Mutational analysis of a minibinder against an HPr family phosphocarrier protein

The target is an HPr family phosphocarrier protein from a Planctomycetota bacterium. Its binding site combines a largely hydrophobic helical surface with the loops beside it. The binder is a 70-residue minibinder that faces this site with its second and third helices. All structures and binding effects described here are computed, not measured.

Target sequence: MPVATGSDSLEMNNSNHIPTEPSLVRREVLVKNANGLHLLPCSLIARTVKEFDGTVKLFRGSQSANAKSIMDVIQLGAVCGTELVIEVEGHGASELMDRLEQLFADEFMTDR

Starting binder sequence: SSEKRELVIRTYVAVALELVGGDPERLRRKAEIDVEILKEHYDFDEMSDEELEELARRLVRPSKRFFGLQ

Here is the predicted structure of the unmutated complex.
Amino acid sequence: MPVATGSDSLEMNNSNHIPTEPSLVRREVLVKNANGLHLLPCSLIARTVKEFDGTVKLFRGSQSANAKSIMDVIQLGAVCGTELVIEVEGHGASELMDRLEQLFADEFMTDR
Amino acid sequence: SSEKRELVIRTYVAVALELVGGDPERLRRKAEIDVEILKEHYDFDEMSDEELEELARRLVRPSKRFFGLQ
């Protein structure tokens, strides 16, 4: 009796396990770099999310920005100490969110 | 073209002076840095002068809080 060669992994990595619906993920981040979301960090955010097939938004209170647009993001005026909410919706949203959190945590690699 | 780059720089500095004042030479140095970043996202040679001027205004107006940070 063959048992569990790959059948028990149906939920883990059996062939094409594509979620039936896109994920929606929200997390809070803090702008920690001294100069805030000036143009260089905005450019890095936009490049990071450029190829993502879904929506990415940043919120500063009631103000929102499409993260794929450097002009939308700079308009938030997010200085050091600003709390933002990132909202990512789409296939792979959790992975993209992790990358975005790392950018904020690394202070946008401030040597740029 | 260098003319389009200079248009963006001049518009940037003019708007920044109007909004926050300060030293035009310092503002120009900041404009030169920011213009190089903008060029990574926009092809200035494919944009009209009016589009380039609006790009500069959109960049500077929301950024007025940053000019005080140095």

In the starting model, D34, I37 and L38 of binder helix 2 gather around target L39, while E40 pairs with target R47 and H41 meets target S43 and I70. From helix 3, L55 and L59 contact target M71, P62 rests on target Q75, and F66 lies against the target's loops. Every mutation is in the binder, and each mutant is compared with its parent, the best design up to that point.

1. With L38F and R58E, the modelled interface deteriorates sharply. In the parent, binder L38 lies against target L39, while R58 only grazes target M71, D72 and Q75. The mutant has no reliable bound arrangement. A phenyl ring may crowd the space beside target L39, and a glutamate may be repelled by target D72, but the two effects cannot be separated.

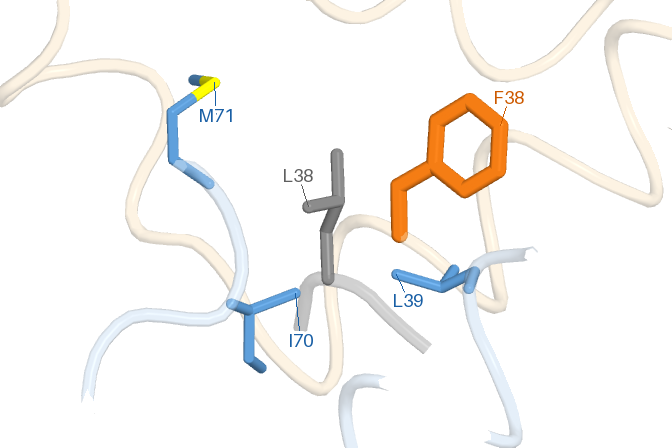
L38F is shown with target L39, I70 and M71, with the old side chain in gray, the new one in orange and target residues in blue. Here and below, any dashes link polar atoms that lie close in one sampled model; only those that persist from model to model count as bonds in the text.

2. L59R and F66N together cause a large deterioration of the modelled interface. Binder L59 had spanned target L39 and M71, and F66 had covered the target loops at G36 to H38 and G77 to V79. The mutant cannot be placed with confidence, plausibly because charged and polar groups are costly to bury where hydrophobic side chains sat.

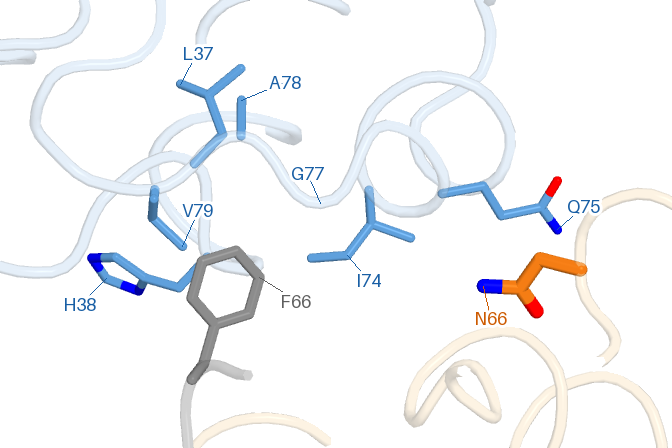
F66N is overlaid on the parent's pose, among target L37, H38, I74, G77 and V79.

3. The mutant carries E40P and R58M, and its modelled interface deteriorates severely. Binder E40 had formed a salt bridge with target R47, whereas R58 had made only glancing contact. No dependable complex emerges. Proline removes the charge and, lacking an amide hydrogen, may also distort helix 2, although a contribution from R58M is not excluded.

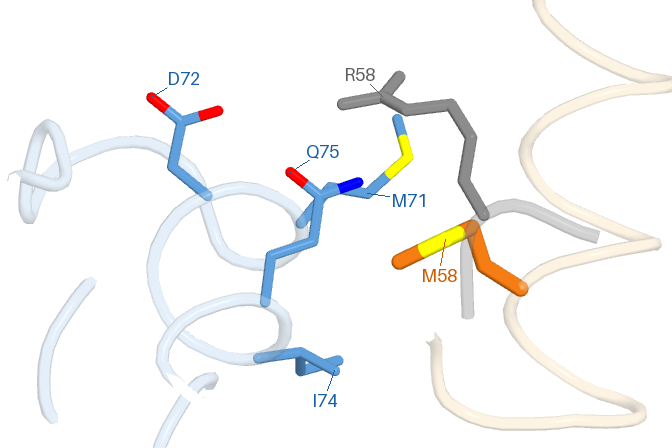
R58M is shown beside target M71, D72, I74 and Q75.

4. When I37V is combined with L55V, the modelled interface deteriorates. Binder V37 still reaches target L39 and L40, as the isoleucine did, but V55 keeps little of the leucine's contact with target M71. Each mutation removes a carbon, so thinner packing is a reasonable inference. Valine's modest helix propensity may add to the cost.

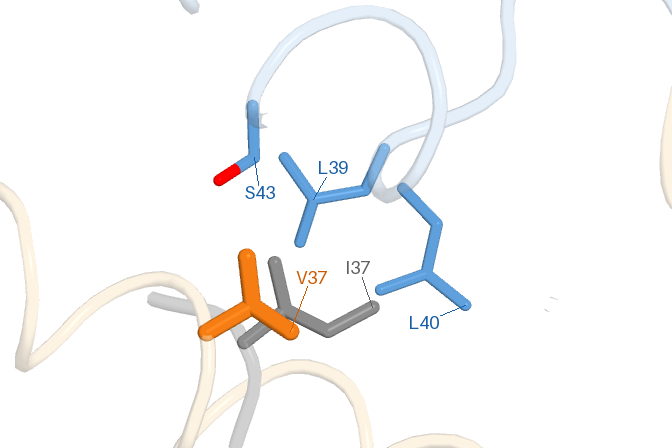
I37V is shown with target L39, L40 and S43.

5. L38A with L59Q makes the modelled interface deteriorate greatly. Both binder leucines had touched target L39, and L59 had also touched target M71. The mutant's position is uncertain, so its contacts cannot be read. Shortening one leucine and making the other polar probably strips hydrophobic cover from target L39 on two sides.

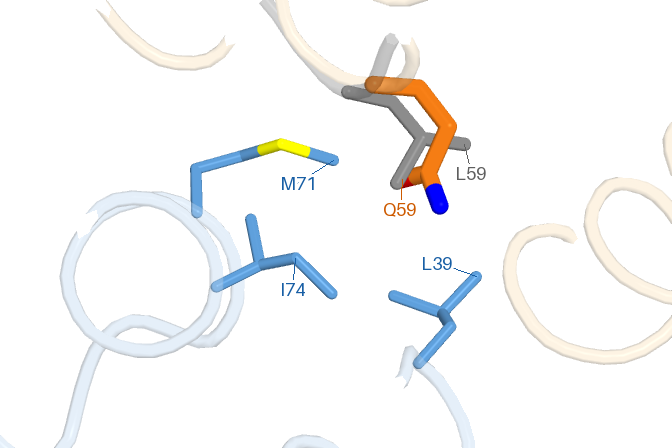
L59Q is superimposed on the parent's pose near target L39, M71 and I74.

6. On introducing L38K and H41W, the modelled interface deteriorates steeply. Binder H41 had hydrogen-bonded to target S43 and leaned on target I70, while L38 had met target L39. No convincing binding mode remains. Lysine would bring a charge against a nonpolar neighbour, and tryptophan may be too large for the histidine's place; either could be responsible.

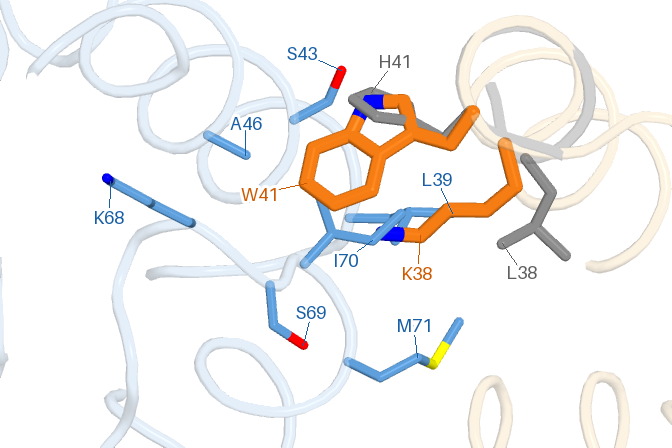
H41W and L38K are overlaid on the parent's pose, with target L39, S43, A46, I70 and M71.

7. With H41F and S48T, the modelled interface improves. Binder F41 gives up the hydrogen bond to target S43, but stays against target S43 and I70 and extends to A46. Nearby, binder E40 now packs against target R47, while binder Y42 leaves target I70. Binder residue 48 lies in a loop with no persistent target contact before or after. The likelier source of the gain is therefore a nonpolar ring suited to the alanine and isoleucine facing it, though H41F is not tested alone. This mutant becomes the parent.

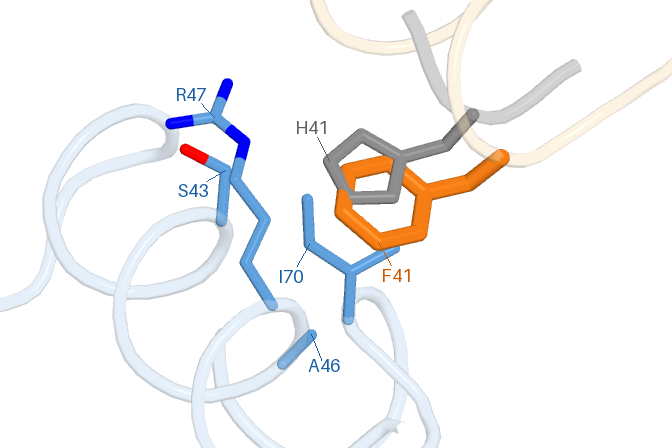
H41F is shown with target S43, A46, R47 and I70.

8. The modelled interface of the mutant bearing L59V and P62K improves. Binder P62 had touched only target Q75, whereas K62 runs along target M71, I74 and Q75 and hydrogen-bonds to Q75. Binder V59 retains target M71 but in this model falls short of L39. Elsewhere, binder F66 gains target I74, and L55 draws back from target M71. Lysine's aliphatic stem and polar tip appear to suit this mixed surface, and removing a proline may relax helix 3. The share of each mutation is unknown, and both are carried forward.

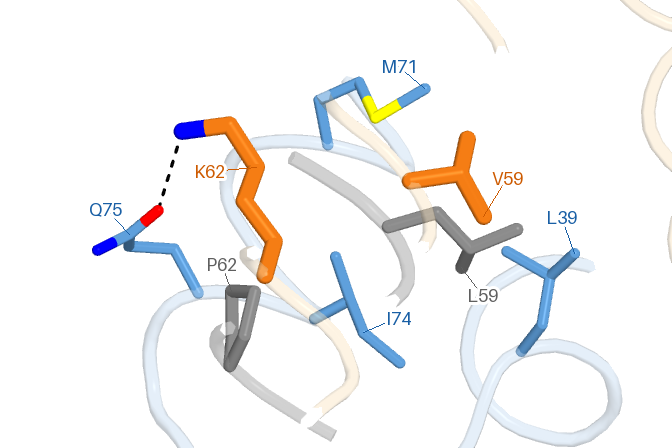
P62K and L59V are shown facing target L39, M71, I74 and Q75.

9. L55A and R65H lead to a deterioration of the modelled interface. Binder residue 55 only brushes target M71, as leucine or as alanine. In the parent, binder R65 lies near the like charge of target R60, but also rests on target G77 and hydrogen-bonds to its backbone. H65 makes no lasting contact. The loss may reflect those missing interactions, or a role for L55 in supporting the binder's own fold.

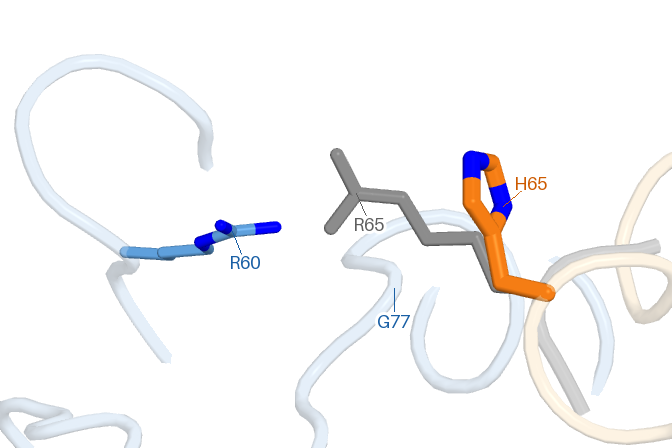
R65H is shown near target R60 and G77.

10. After L55Q and F66M, the modelled interface deteriorates markedly. Binder M66 keeps target L37, H38 and G77 but loses G36, I74, A78 and V79, all of which the ring had reached. Binder Q55, like the leucine, scarcely meets target M71. Binder K62 also loses its contact with target M71 and its hydrogen bond to Q75. Binder Y42 returns to target I70 and R65 moves away from target R60, without making up the difference. A flexible thioether seems a poor substitute for a broad ring, although L55Q may share the blame.

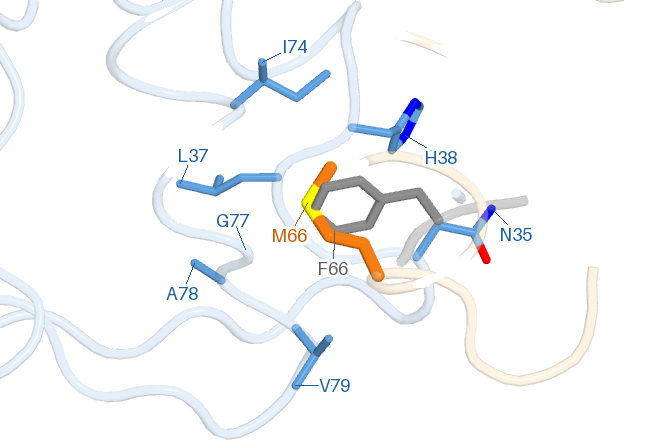
F66M is shown among target N35, L37, H38, I74, G77, A78 and V79.

11. Pairing F41I with S63R brings a severe deterioration of the modelled interface. Binder F41 had covered target S43, A46 and I70, and the small S63 had sat against target I74. The mutant finds no well-defined placement. A β-branched isoleucine may lack the ring's reach, and arginine may be too bulky and too polar to lie beside target I74.

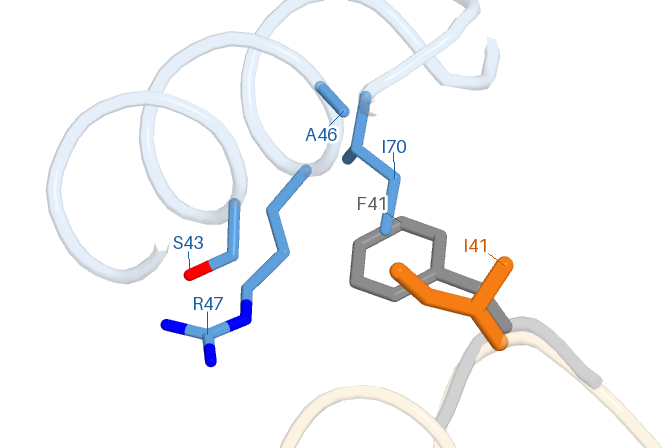
F41I is superimposed on the parent's pose beside target S43, A46, R47 and I70.

12. When R58D is combined with R65P, the modelled interface improves. Binder residue 58 remains at the fringe of target M71. Binder P65 only skims target G77 and V79, so the arginine's hydrogen bond is gone, as is its charge near target R60. Binder K62 also loses target M71. Since no firm contact is gained, relief of electrostatic repulsion is a possible explanation. Mutant 9 also removes R65, however, so that alone does not ensure a gain, and the accompanying mutation or proline itself may matter. Both mutations pass into the parent.

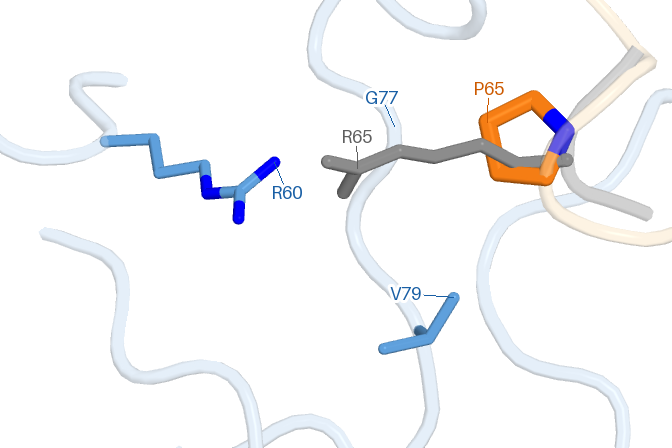
R65P is shown with target R60, G77 and V79.

13. I37L and L38M leave the modelled interface essentially unchanged. Binder L37 meets target L39 and L40 as the isoleucine did, while M38 has only a tenuous hold on target L39. Binder Y42 gains target I70, whereas binder E40 and V59 lose their packing against target R47 and L39 respectively. Hydrophobic residues of similar size appear to be tolerated here, but the parent is retained.

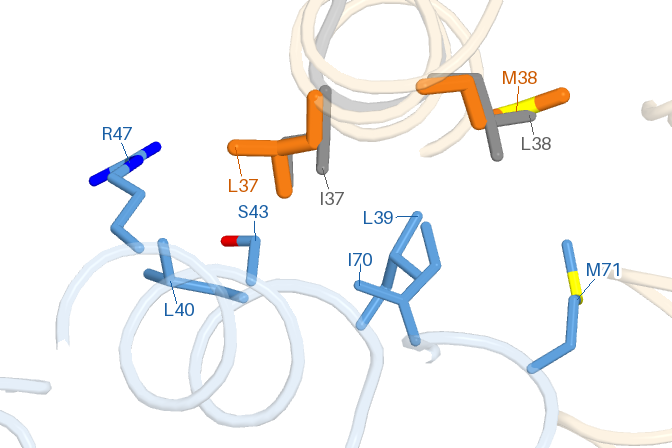
I37L and L38M are shown with target L39, L40, S43, R47, I70 and M71.

14. The mutant carries L55Y and V59A, and its modelled interface deteriorates. In the current parent, binder V59 reaches both target L39 and M71; A59 keeps only M71. Binder Y55 makes fuller contact with target M71 than the leucine did, and binder Q70 picks up target H38. These additions bring no net benefit, and the contacts alone do not show why.

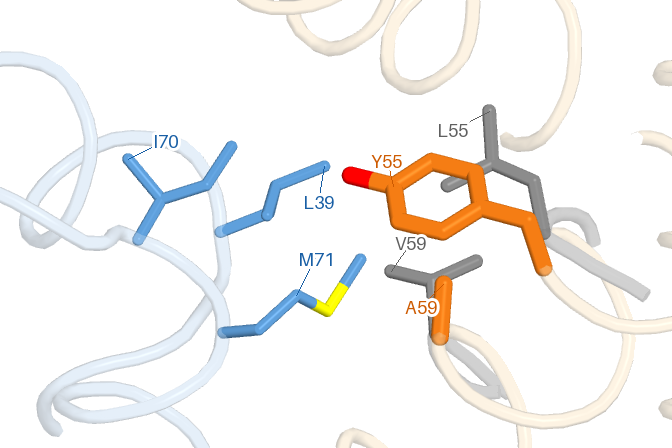
V59A and L55Y are shown beside target L39, I70 and M71.

15. With F41Q and F66M, the modelled interface deteriorates. Binder Q41 holds on to target I70 but not S43 or A46, and M66 keeps much of the loop contact but misses target I74 and A78. Packing of binder E40 on target R47 and of V59 on target L39 also lapses. Both replacements cover less of the target than the rings did, which probably accounts for the result.

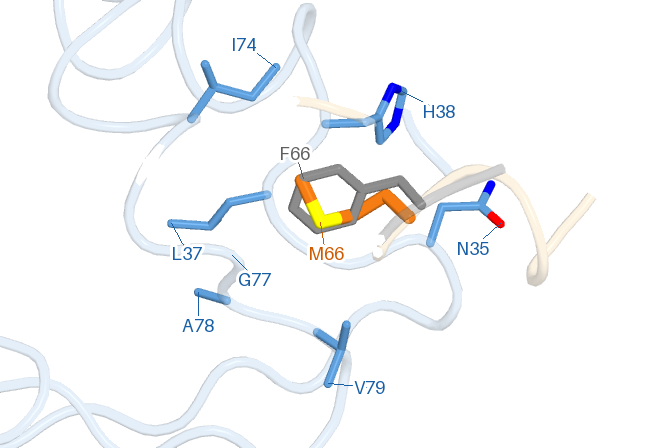
F66M is shown against target L37, H38, I74, G77, A78 and V79.

16. Under K30R and D34E, the modelled interface holds about level. Binder residue 30 stays at the edge of target H38, and E34 lies against target L39 just as D34 did. Both mutations preserve charge, and the extra length finds no new partner. Neither is carried forward.

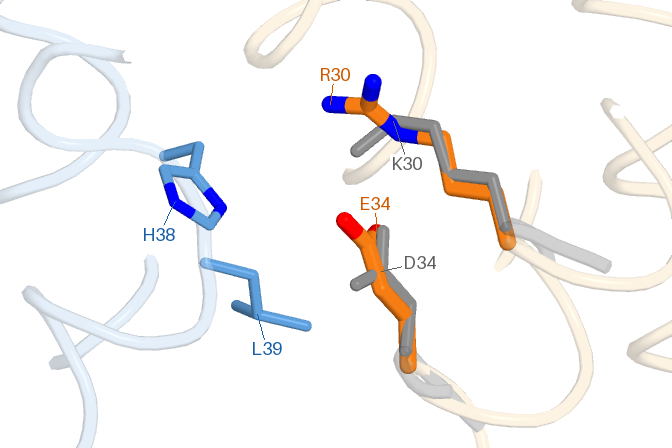
D34E and K30R are shown with target H38 and L39.

17. L55K together with V59A makes little difference to the modelled interface. Binder A59 again keeps target M71 and loses L39. Binder K55 settles against target M71, which the leucine had only grazed, and binder Y42 regains target I70, perhaps offsetting the loss. Because mutant 14 shares V59A and the same parent, lysine appears to suit position 55 better than tyrosine does in this setting. The parent stands.

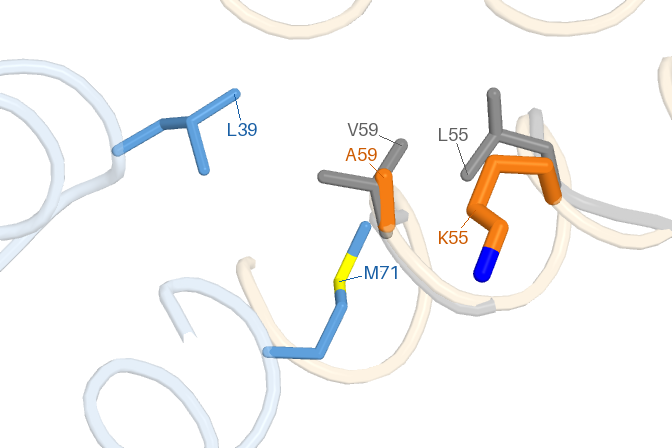
V59A and L55K are shown next to target L39 and M71.

The best design overall is mutant 12, which carries H41F, S48T, R58D, L59V, P62K and R65P. Its interface is confidently predicted and is greatly improved over the modelled interface of the starting design.

Final binder sequence: SSEKRELVIRTYVAVALELVGGDPERLRRKAEIDVEILKEFYDFDEMTDEELEELARDVVRKSKPFFGLQ

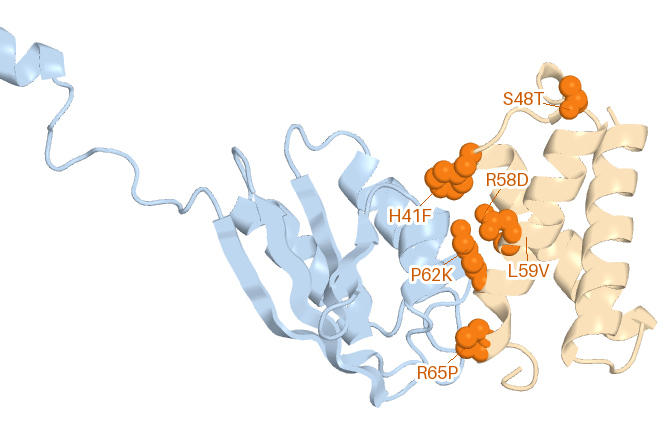
The final complex is shown with the target in pale blue, the binder in pale orange and the side chains that differ from the start as orange spheres.

For this target, the predictions favor an aliphatic centre flanked by two phenyl rings. Binder F41 covers target S43, A46 and I70, and binder F66 covers target I74 and the loops at G36 to H38 and G77 to V79. Between them, medium-sized hydrophobic side chains at binder positions 37, 38 and 59 enclose target L39 and extend to L40 and M71. Around the edge, the preferred design has binder E40 in a salt bridge with target R47 and the long K62 along target I74 and Q75. Binder D34, Y42 and L69 add contacts with target L39, M71 and N35 respectively. Aspartate and proline, taken together, are favored over the arginines at binder positions 58 and 65.

The predictions disfavor designs that put charged or polar residues at binder positions 38 and 59, replace either phenylalanine with a nonaromatic residue, or introduce proline at 40 or arginine at 63. Proline has to be judged by position, since one improved mutant removes it at 62 and another adds it at 65. Because every mutant carries two mutations, these preferences are firmer for the pairs than for any single residue.